How can a small helical protein hold a surface that is greasy in the middle and charged around the edge? The target, a PadR N-terminal domain-containing transcription regulator from Enterobacterales, poses this problem. Its largely helical site offers prolines, a glycine, a tyrosine and aliphatic side chains, which invite close nonpolar contact. Around them lie arginines, lysine and glutamates, which need water or polar partners.

Target sequence: MKQHPTYTSSDDQTARAGGCSGRRKRREKMLEASEIRLLMLHFLAQNAAHGYELIKSVEELSKGEYSPSPGIIYPNLTLLEEMEAIQVVDAQATRKAYRLTAAGEAQLAENRETVTSLITRLSTLAILVNNRSIPAVEQAIHGLKVALNRRLAQEDISEAALQTLIKALHDAAEKITHS

Starting design, a 69-residue minibinder: GDDDKDEELAINFVEPVVEMMERGNYDVDDIEEDIEFIEKMLEKTESEKARKALQKAIEMLKEMKKELQ

Modelled complex:
């Protein structure tokens, strides 16, 4: 039985990405196509693989919190093949496996910082989701959002009130970053 | 343009998507999101050969969506 999408007006709580039975949440599209292709190159550098195996590798990296859609894997493999970054292992095989080329290895090397950042982001995603669900953390974030919305909804908000708001946000970010 | 390439698309693109649909892990909303994703890829793709491949993927996803409705 197909359920209609239910619109909840509460803040989009994308942090619960792992709450559905194997289904990605709509807001799991946090990677650009070029970033997905770099991840595909990263995994292909380890082993030749089929497209569905690349999906599994990204899913395992994120401990189930993020999985690329099967509908975009082949288009991205097609682009990588056109760029000559990957090649088919066996043209006679019914299901195609791919391997990295020398050009693909060079592309990974040129983008090592980005690849490392992507791996870190995905590998810590489950931790992030779990920590953001801590009640005290959730309440603090909610309280901040409420205060921001109330202040910004004022018709006659003063320049001083705006500067106070901006400074408070910058100060919080600084303290959190250096804690 | 080769008939072998259409078979490759069926085996390597369509079949995996259909398998996920049959297991309940891929529905019409997912198809719409993937079409939008590929449309954004198209906006940044200059190679005519690559553009044709992306357009074909969109056509196939739209056809799958139509069959589910």
């Amino acid at each position: 039985m197909k359920q209609h999408p239910t619109y909840t007006s509460s803040d989009d709580q994308t942090a619960r990405a792992g709450g559905c039975s194997g289904r990605r949440k709509r807001r799991e599209k946090m990677l650009e196509a070029s970033e997905i292709r770099l991840l595909m190159l990263h995994f292909l550098a380890q082993n030749a693989a089929h497209g569905y195996e690349l999906i599994k590798s990204v899913e395992e990296l994120s401990k189930g919190e993020y999985s690329p859609s099967p509908g975009i894997i082949y288009p991205n493999l097609t682009l990588l093949e056109e760029m000559e970054a990957i090649q088919v292992v066996d043209a006679q095989a019914t299901r195609k496996a791919y391997r990295l080329t020398a050009a693909g290895e060079a592309q990974l090397a040129e983008n090592r910082e980005t690849v490392t950042s992507l791996i870190t982001r995905l590998s810590t995603l489950a931790i992030l989701v779990n920590n953001r669900s801590i009640p005290a953390v959730e309440q603090a974030i909610h309280g901040l959002k409420v205060a921001l919305n109330r202040r910004l909804a004022q018709e006659d908000i003063s320049e001083a009130a705006l500067q106070t708001l901006i400074k408070a946000l910058h100060d919080a970010a600084e303290k959190i970053t250096h804690s | 343009g080769d008939d072998d390439k259409d078979e490759e698309l069926a085996i390597n693109f369509v079949e995996p998507v259909v398998e996920m649909m049959e297991r309940g892990n891929y529905d019409v909303d997912d198809i719409e999101e993937d079409i939008e994703f590929i449309e954004k890829m198209l906006e940044k793709t200059e190679s005519e050969k690559a553009r044709k491949a992306l357009q074909k993927a969109i056509e196939m996803l739209k056809e799958m969506k139509k069959e589910l409705q």

All structures and outcomes here come from computation, with nothing measured at the bench. Substitutions are always in the binder, and each variant is built from and compared with the incumbent, the best design so far.

## Variant 1: N12R/L54Y

Binder N12, in helix 1, touches target Y74 and K96 and hydrogen-bonds to the K96 backbone. Binder L54, in helix 3, rests on target P75 and L79. What follows from enlarging both?

Result: The variant scores far below the starting design and is dropped. It cannot be placed reliably on the target, so no contacts explain the loss, and neither substitution can be blamed individually.

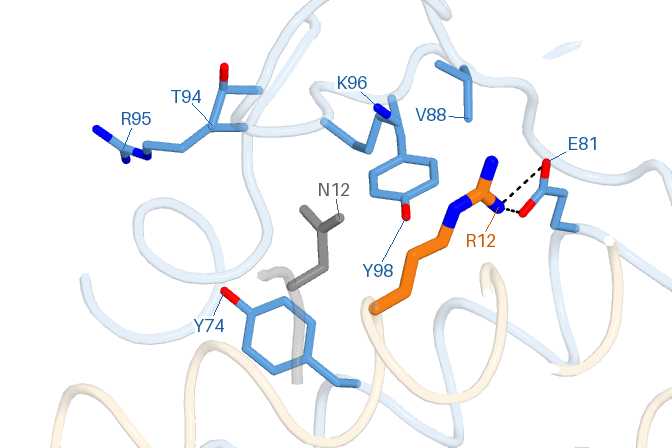
N12R near target Y74, E81, K96 and Y98, with the old side chain gray, the new one orange and target residues blue. The close-ups each come from a single predicted structure, whose polar contacts are dashed; a bond that most other predictions lack is treated as absent in the text.

## Variant 2: L9Y/A57M

Binder L9, in helix 1, lies against target Y74, and binder A57, in helix 3, against target P75. How do an aromatic ring and a longer, flexible side chain fare here?

Result: The modelled interface improves, and this becomes the incumbent. Y9 meets target T78, while M57 spans target Y74 and P75. Binder P16 gains contact with target P70 and Y74, though binder N12 slips off Y74. Fuller coverage of the nonpolar patch probably helps, but the pair shares the credit.

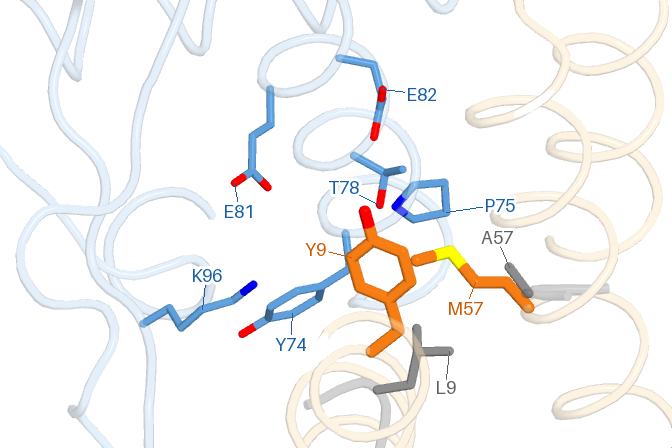
L9Y and A57M beside target Y74, P75 and T78.

## Variant 3: D34W

Binder D34, in helix 2, hydrogen-bonds to target S69 and touches G71, but also sits near the like-charged target E28. What does trading this acid for tryptophan do?

Result: Binding is predicted to weaken greatly, and D34 stays. No dependable bound arrangement emerges. The lost hydrogen bond and the bulk of an indole so near the target backbone plausibly outweigh any relief from repulsion.

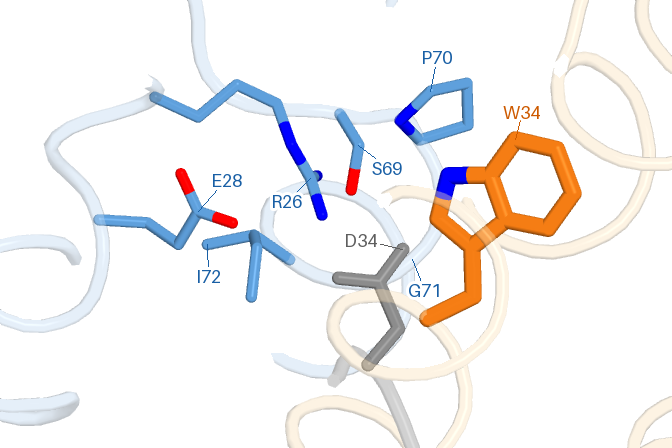
D34W near target E28, S69 and G71, with the variant laid onto the earlier design's pose.

## Variant 4: D29K

Binder D29, in helix 2, forms a salt bridge with target R24. What happens when its charge is reversed?

Result: The variant scores about level with the incumbent and is not kept. K29 finds no lasting partner on the target. The bridge seems to be worth little, as is common for ion pairs exposed to water.

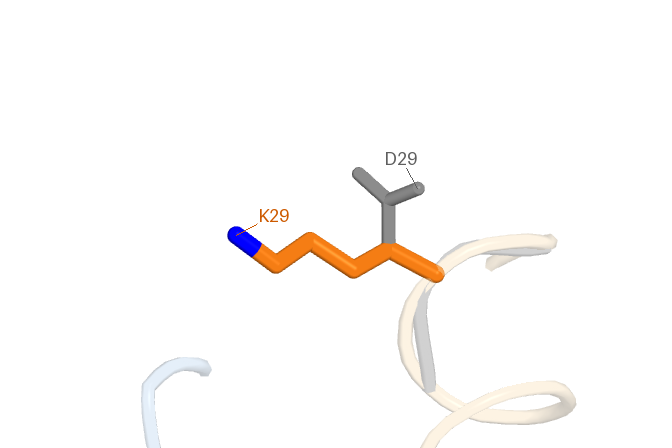
D29K, with the old binder laid onto the new pose and no target residue near enough to draw.

## Variant 5: K49T

Binder K49, in helix 3, only grazes target E82. How does a short, neutral threonine compare?

Result: Expected affinity is essentially unchanged, so the incumbent stands. T49 also brushes E82, and the salt bridge from binder E8 to target K96 disappears. Neither that bridge nor the positive charge at 49 appears essential.

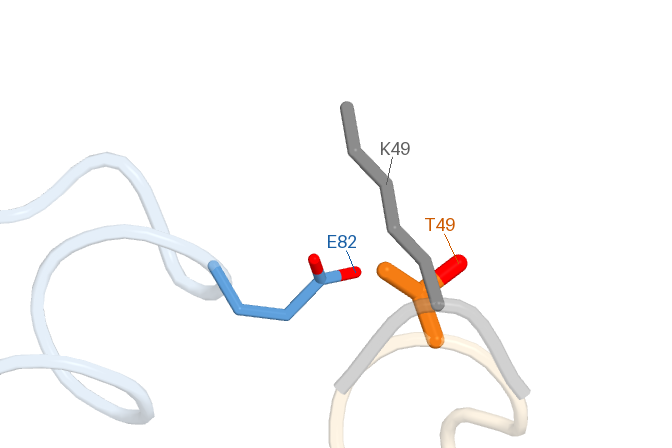
K49T beside target E82.

## Variant 6: F37L

Binder F37, in helix 2, covers target A33, I36 and I72. Leucine is also hydrophobic, but smaller and branched. How does the exchange go?

Result: The modelled interface deteriorates, and F37 is retained. L37 reaches only I72, which suggests that this patch needs the breadth of a ring as well as a nonpolar partner.

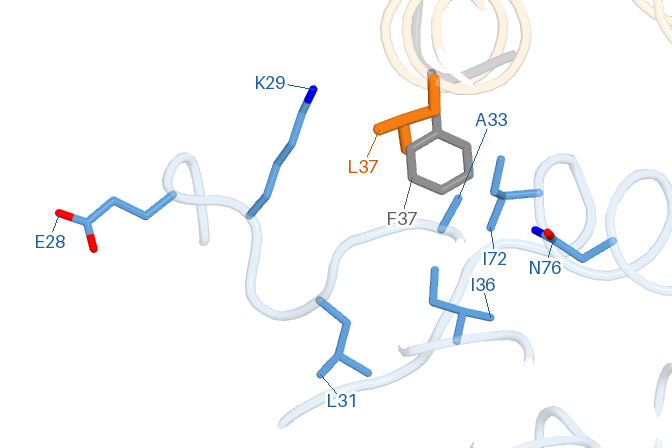
F37L among target A33, I36 and I72.

## Variant 7: K49Y

Binder K49 still makes glancing contact with target E82. What difference does a large aromatic side chain make?

Result: No real change in binding is predicted, and K49 remains. Y49 merely skims E82, so the ring apparently finds little to bury. Binder E33 no longer lies close to the like-charged target E28, without evident benefit.

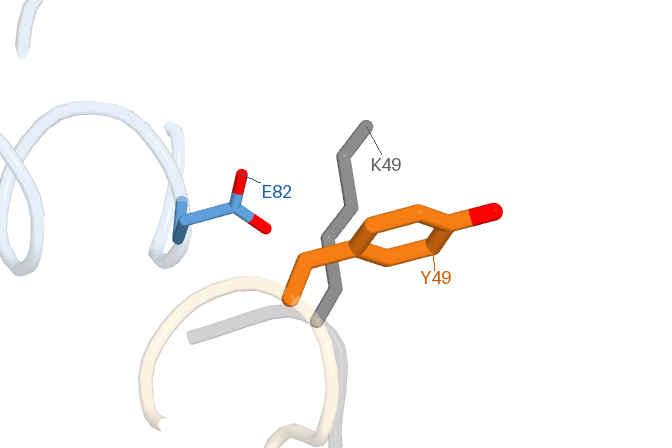
K49Y beside target E82.

## Variant 8: F37L/L54I

Binder F37 contacts target A33, I36 and I72, while binder L54 rests on target P75. How does leucine at 37 behave alongside a beta-branched residue at 54?

Result: This pair is expected to reduce affinity and is discarded. L37 touches A33 and I72 but misses I36, and I54 only brushes target P75 and L79. Binder I38 gains contact with target I72. Since F37L is unfavorable alone, the share due to L54I is unclear.

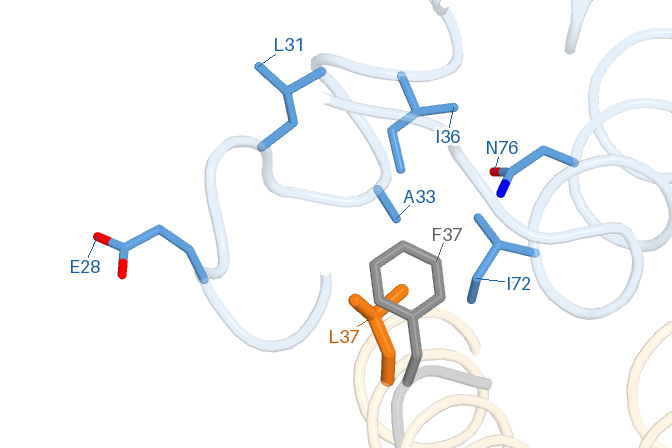
F37L, from the paired variant, near target A33, I36 and I72.

## Variant 9: I38R

Binder I38, in helix 2, sits against the ring of target P75. What is the effect of a long, positively charged replacement?

Result: The variant scores far below the incumbent and is rejected. Its position on the target is too uncertain to read contacts from. A likely cause is the cost of forcing a charge into the nonpolar center.

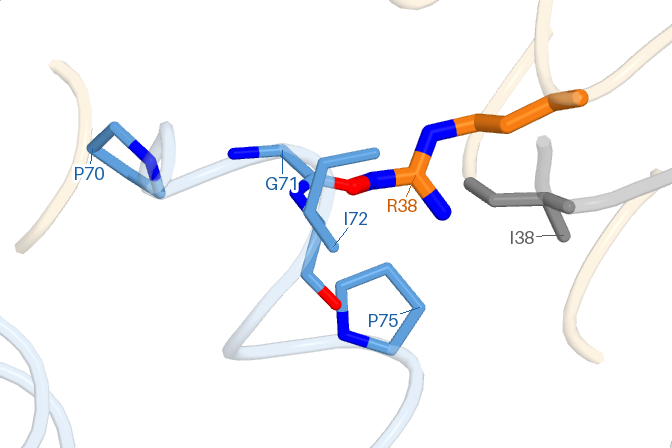
I38R near target P70, G71, I72 and P75.

## Variant 10: E15Y/L54I

Binder E15, in helix 1, forms a salt bridge with target R95, and binder L54 touches target P75. What do tyrosine and isoleucine bring to these sites?

Result: Binding is predicted to weaken, so neither is adopted. Y15 lies against R95 without the charge pairing, and I54 loses consistent contact with the target, although binder M57 gains target T78. Either substitution could be responsible, but in both of its variants isoleucine reaches P75 poorly.

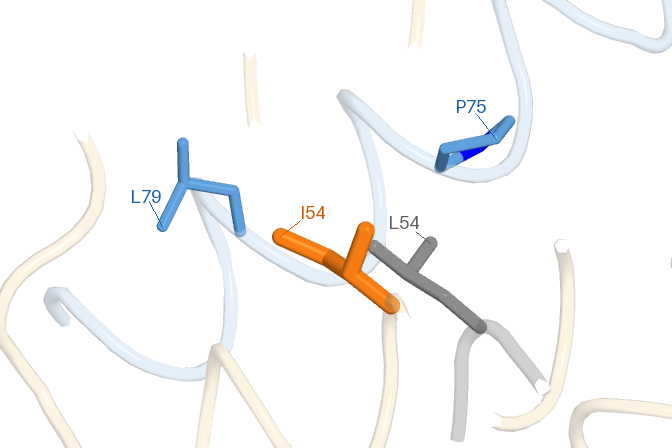
L54I near target P75 and L79.

## Variant 11: E36V

Binder E36, in helix 2, has no persistent target contact. Does making it hydrophobic matter?

Result: The modelled interface is about as good as before, and the incumbent stands. V36 engages nothing steadily either, which probably explains the indifference. The bridge from binder E8 to target K96 again vanishes at no apparent cost.

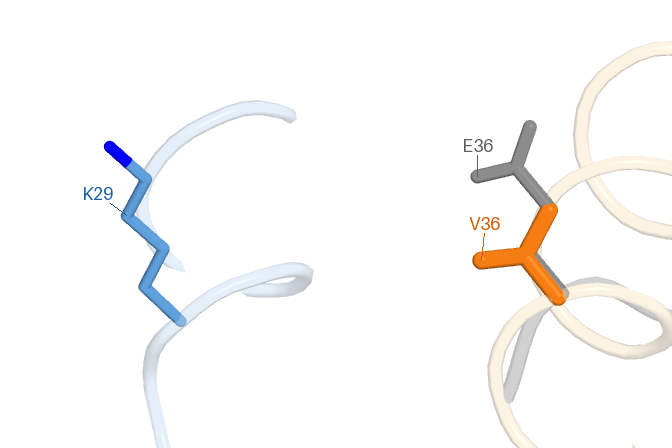
E36V near target K29.

## Variant 12: L54Y

Binder L54 contacts target P75. What does tyrosine do here as a single substitution, with Y9 and M57 present?

Result: The substitution is expected to enhance affinity and joins the incumbent. Y54 lies against target P75 and T78 and hydrogen-bonds to the P75 backbone. Elsewhere, binder N12 gains a backbone hydrogen bond with target Y74 and binder R23 pairs with target E59, while binder F37 loses target I36. Tyrosine probably suits this spot by combining a broad nonpolar face with a polar tip.

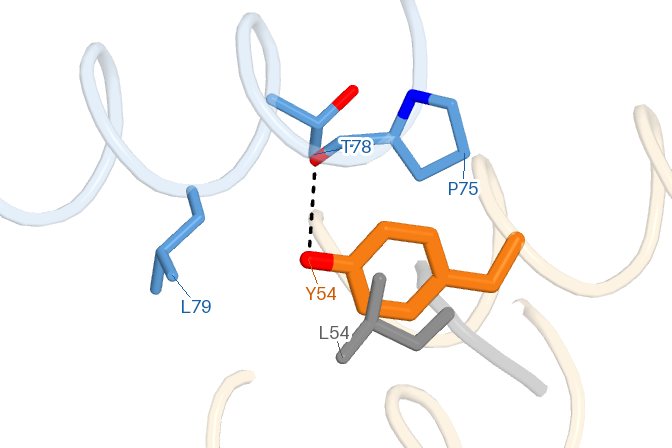
L54Y beside target P75, T78 and L79.

## Variant 13: M57A

Binder M57 spans target Y74 and P75. What comes of restoring the original alanine?

Result: The modelled interface deteriorates sharply, and M57 stays. The binder no longer settles into a credible pose. The starting design does dock with alanine, so methionine's importance seems to depend on its neighbors, perhaps because it fills space beside the tyrosines at 9 and 54.

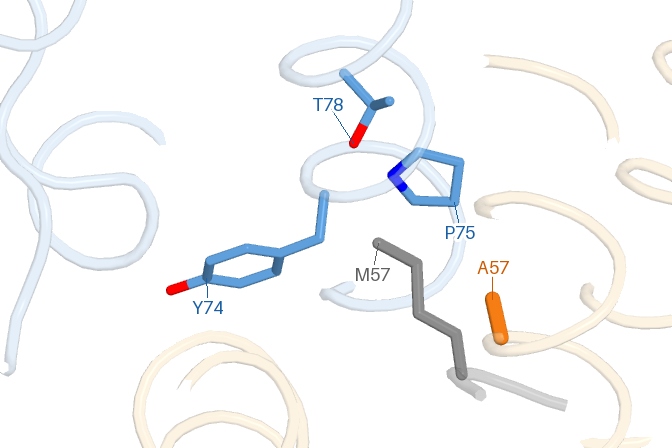
M57A near target Y74, P75 and T78.

## Variant 14: N12R

Binder N12 now touches target K96 and makes hydrogen bonds involving the backbone with target Y74, T94 and K96. How does arginine compare in this setting?

Result: N12R is predicted to strengthen binding and is carried forward. The pose shifts, and R12 forms a salt bridge with target E81, hydrogen-bonds to target Y98 and lies along K96. Binder K5 also pairs with E81, and binder Y9 contacts target T78 and E81. Binder E8 loses its bridge to target K96, and binder I11 leaves target T94 and R95.

Arginine's reach and charge probably account for the gain. Yet N12R/L54Y fares badly in variant 1, where Y9 and M57 are absent, so the benefit evidently depends on the surrounding residues.

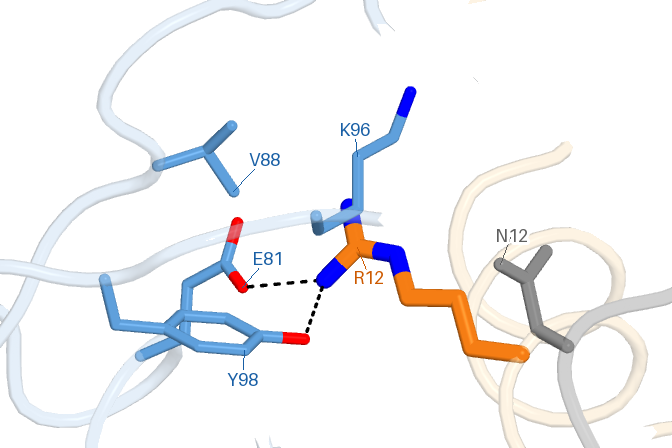
N12R near target E81, K96 and Y98, with the old binder laid onto the new pose.

## Variant 15: K49E

In the present incumbent, binder K49 rests against target E82. What happens with glutamate at this position?

Result: A large reduction in affinity is expected, and K49 is kept. E49 makes only marginal contact with E82, and a new bridge from binder D27 to target R24 does not compensate. Because neutral threonine and tyrosine are tolerated in an earlier incumbent, repulsion between the acids is a likelier cause than loss of the lysine.

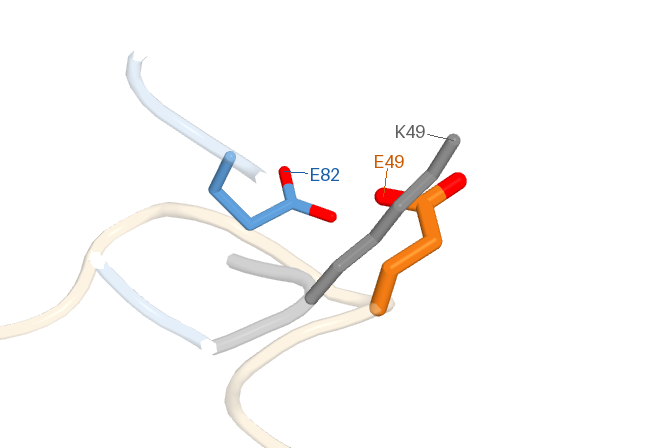
K49E beside target E82.

## Variant 16: P16A

Binder P16, in helix 1, touches target P70 and Y74. Alanine usually suits a helix better than proline does, but is smaller. How does the trade turn out?

Result: The variant scores below the incumbent, so proline remains. A16 keeps both contacts and adds target Y52, but the pose shifts. Binder K5 and Y9 leave target E81, and Y9 also leaves T78; they hydrogen-bond instead to the backbones of target A91 and Y74, respectively. Proline may shape helix 1 so that its early turns reach E81.

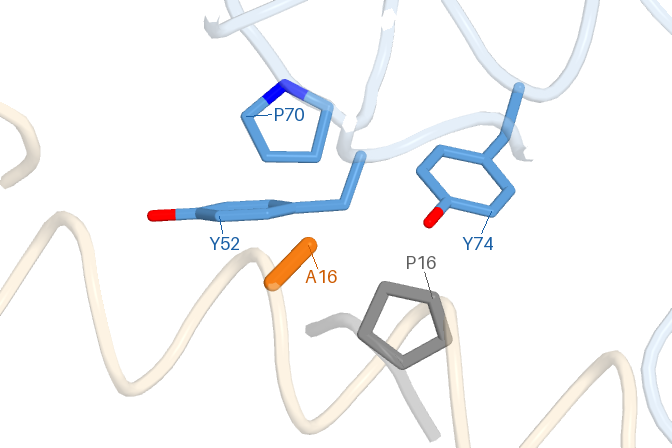
P16A near target Y52, P70 and Y74.

## Variant 17: M20Y

Binder M20, in helix 1, lies against target P70. What does an aromatic replacement do?

Result: Predicted binding is much the same, and M20 is retained. Y20 keeps P70 and adds target R26, suggesting that either side chain covers the proline adequately and the extra contact is worth little.

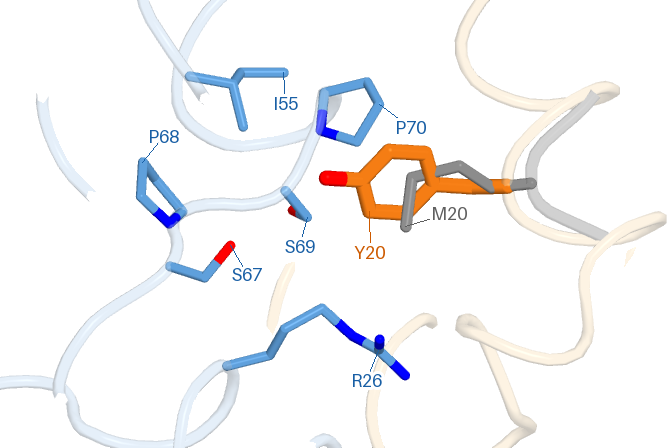
M20Y near target R26 and P70.

## What this target wants

The best design is variant 14, which carries L9Y/N12R/L54Y/A57M. It scores far above the starting design, and its interface is predicted with confidence.

Final sequence: GDDDKDEEYAIRFVEPVVEMMERGNYDVDDIEEDIEFIEKMLEKTESEKARKAYQKMIEMLKEMKKELQ

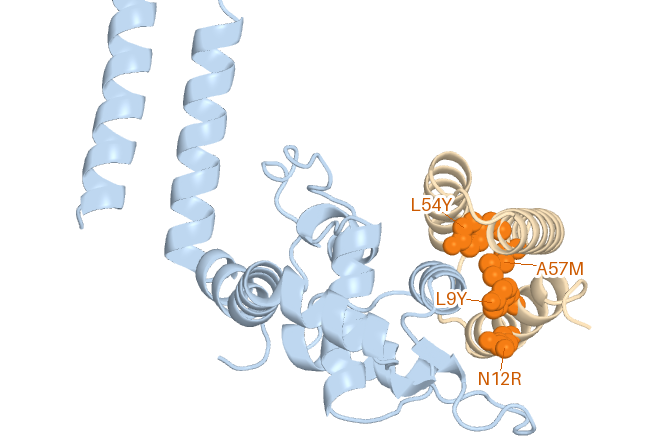
The final complex, with the target pale blue, the binder pale orange and side chains that differ from the start as orange spheres.

The predictions favor broad nonpolar coverage of target P70, G71, I72, Y74 and P75. Binder F13, V17 and M20 surround P70, with P16 preferred over alanine, while binder I38, M41, Y54 and M57 gather around P75. Position 57 wants a long hydrophobic side chain, and position 54 a tyrosine that can also hydrogen-bond to the target backbone. Position 37 favors an aromatic ring over target A33, I36 and I72.

At the edge, the predictions favor a small polar residue such as D34 beside target S69. Binder R12, K5 and Y9 converge on target E81, with R12 also reaching target Y98. Arginine at 12 and tyrosine at 54 are favored only in designs that already hold Y9 and M57.

The predictions argue against tryptophan at 34, a positive charge at 38, an acid at 49 facing target E82, and smaller side chains at 37 or 57. Isoleucine at 54 looks unpromising, though it is never tested alone. The substitutions tried at binder positions 20, 29 and 36, and the neutral ones at 49, make little difference.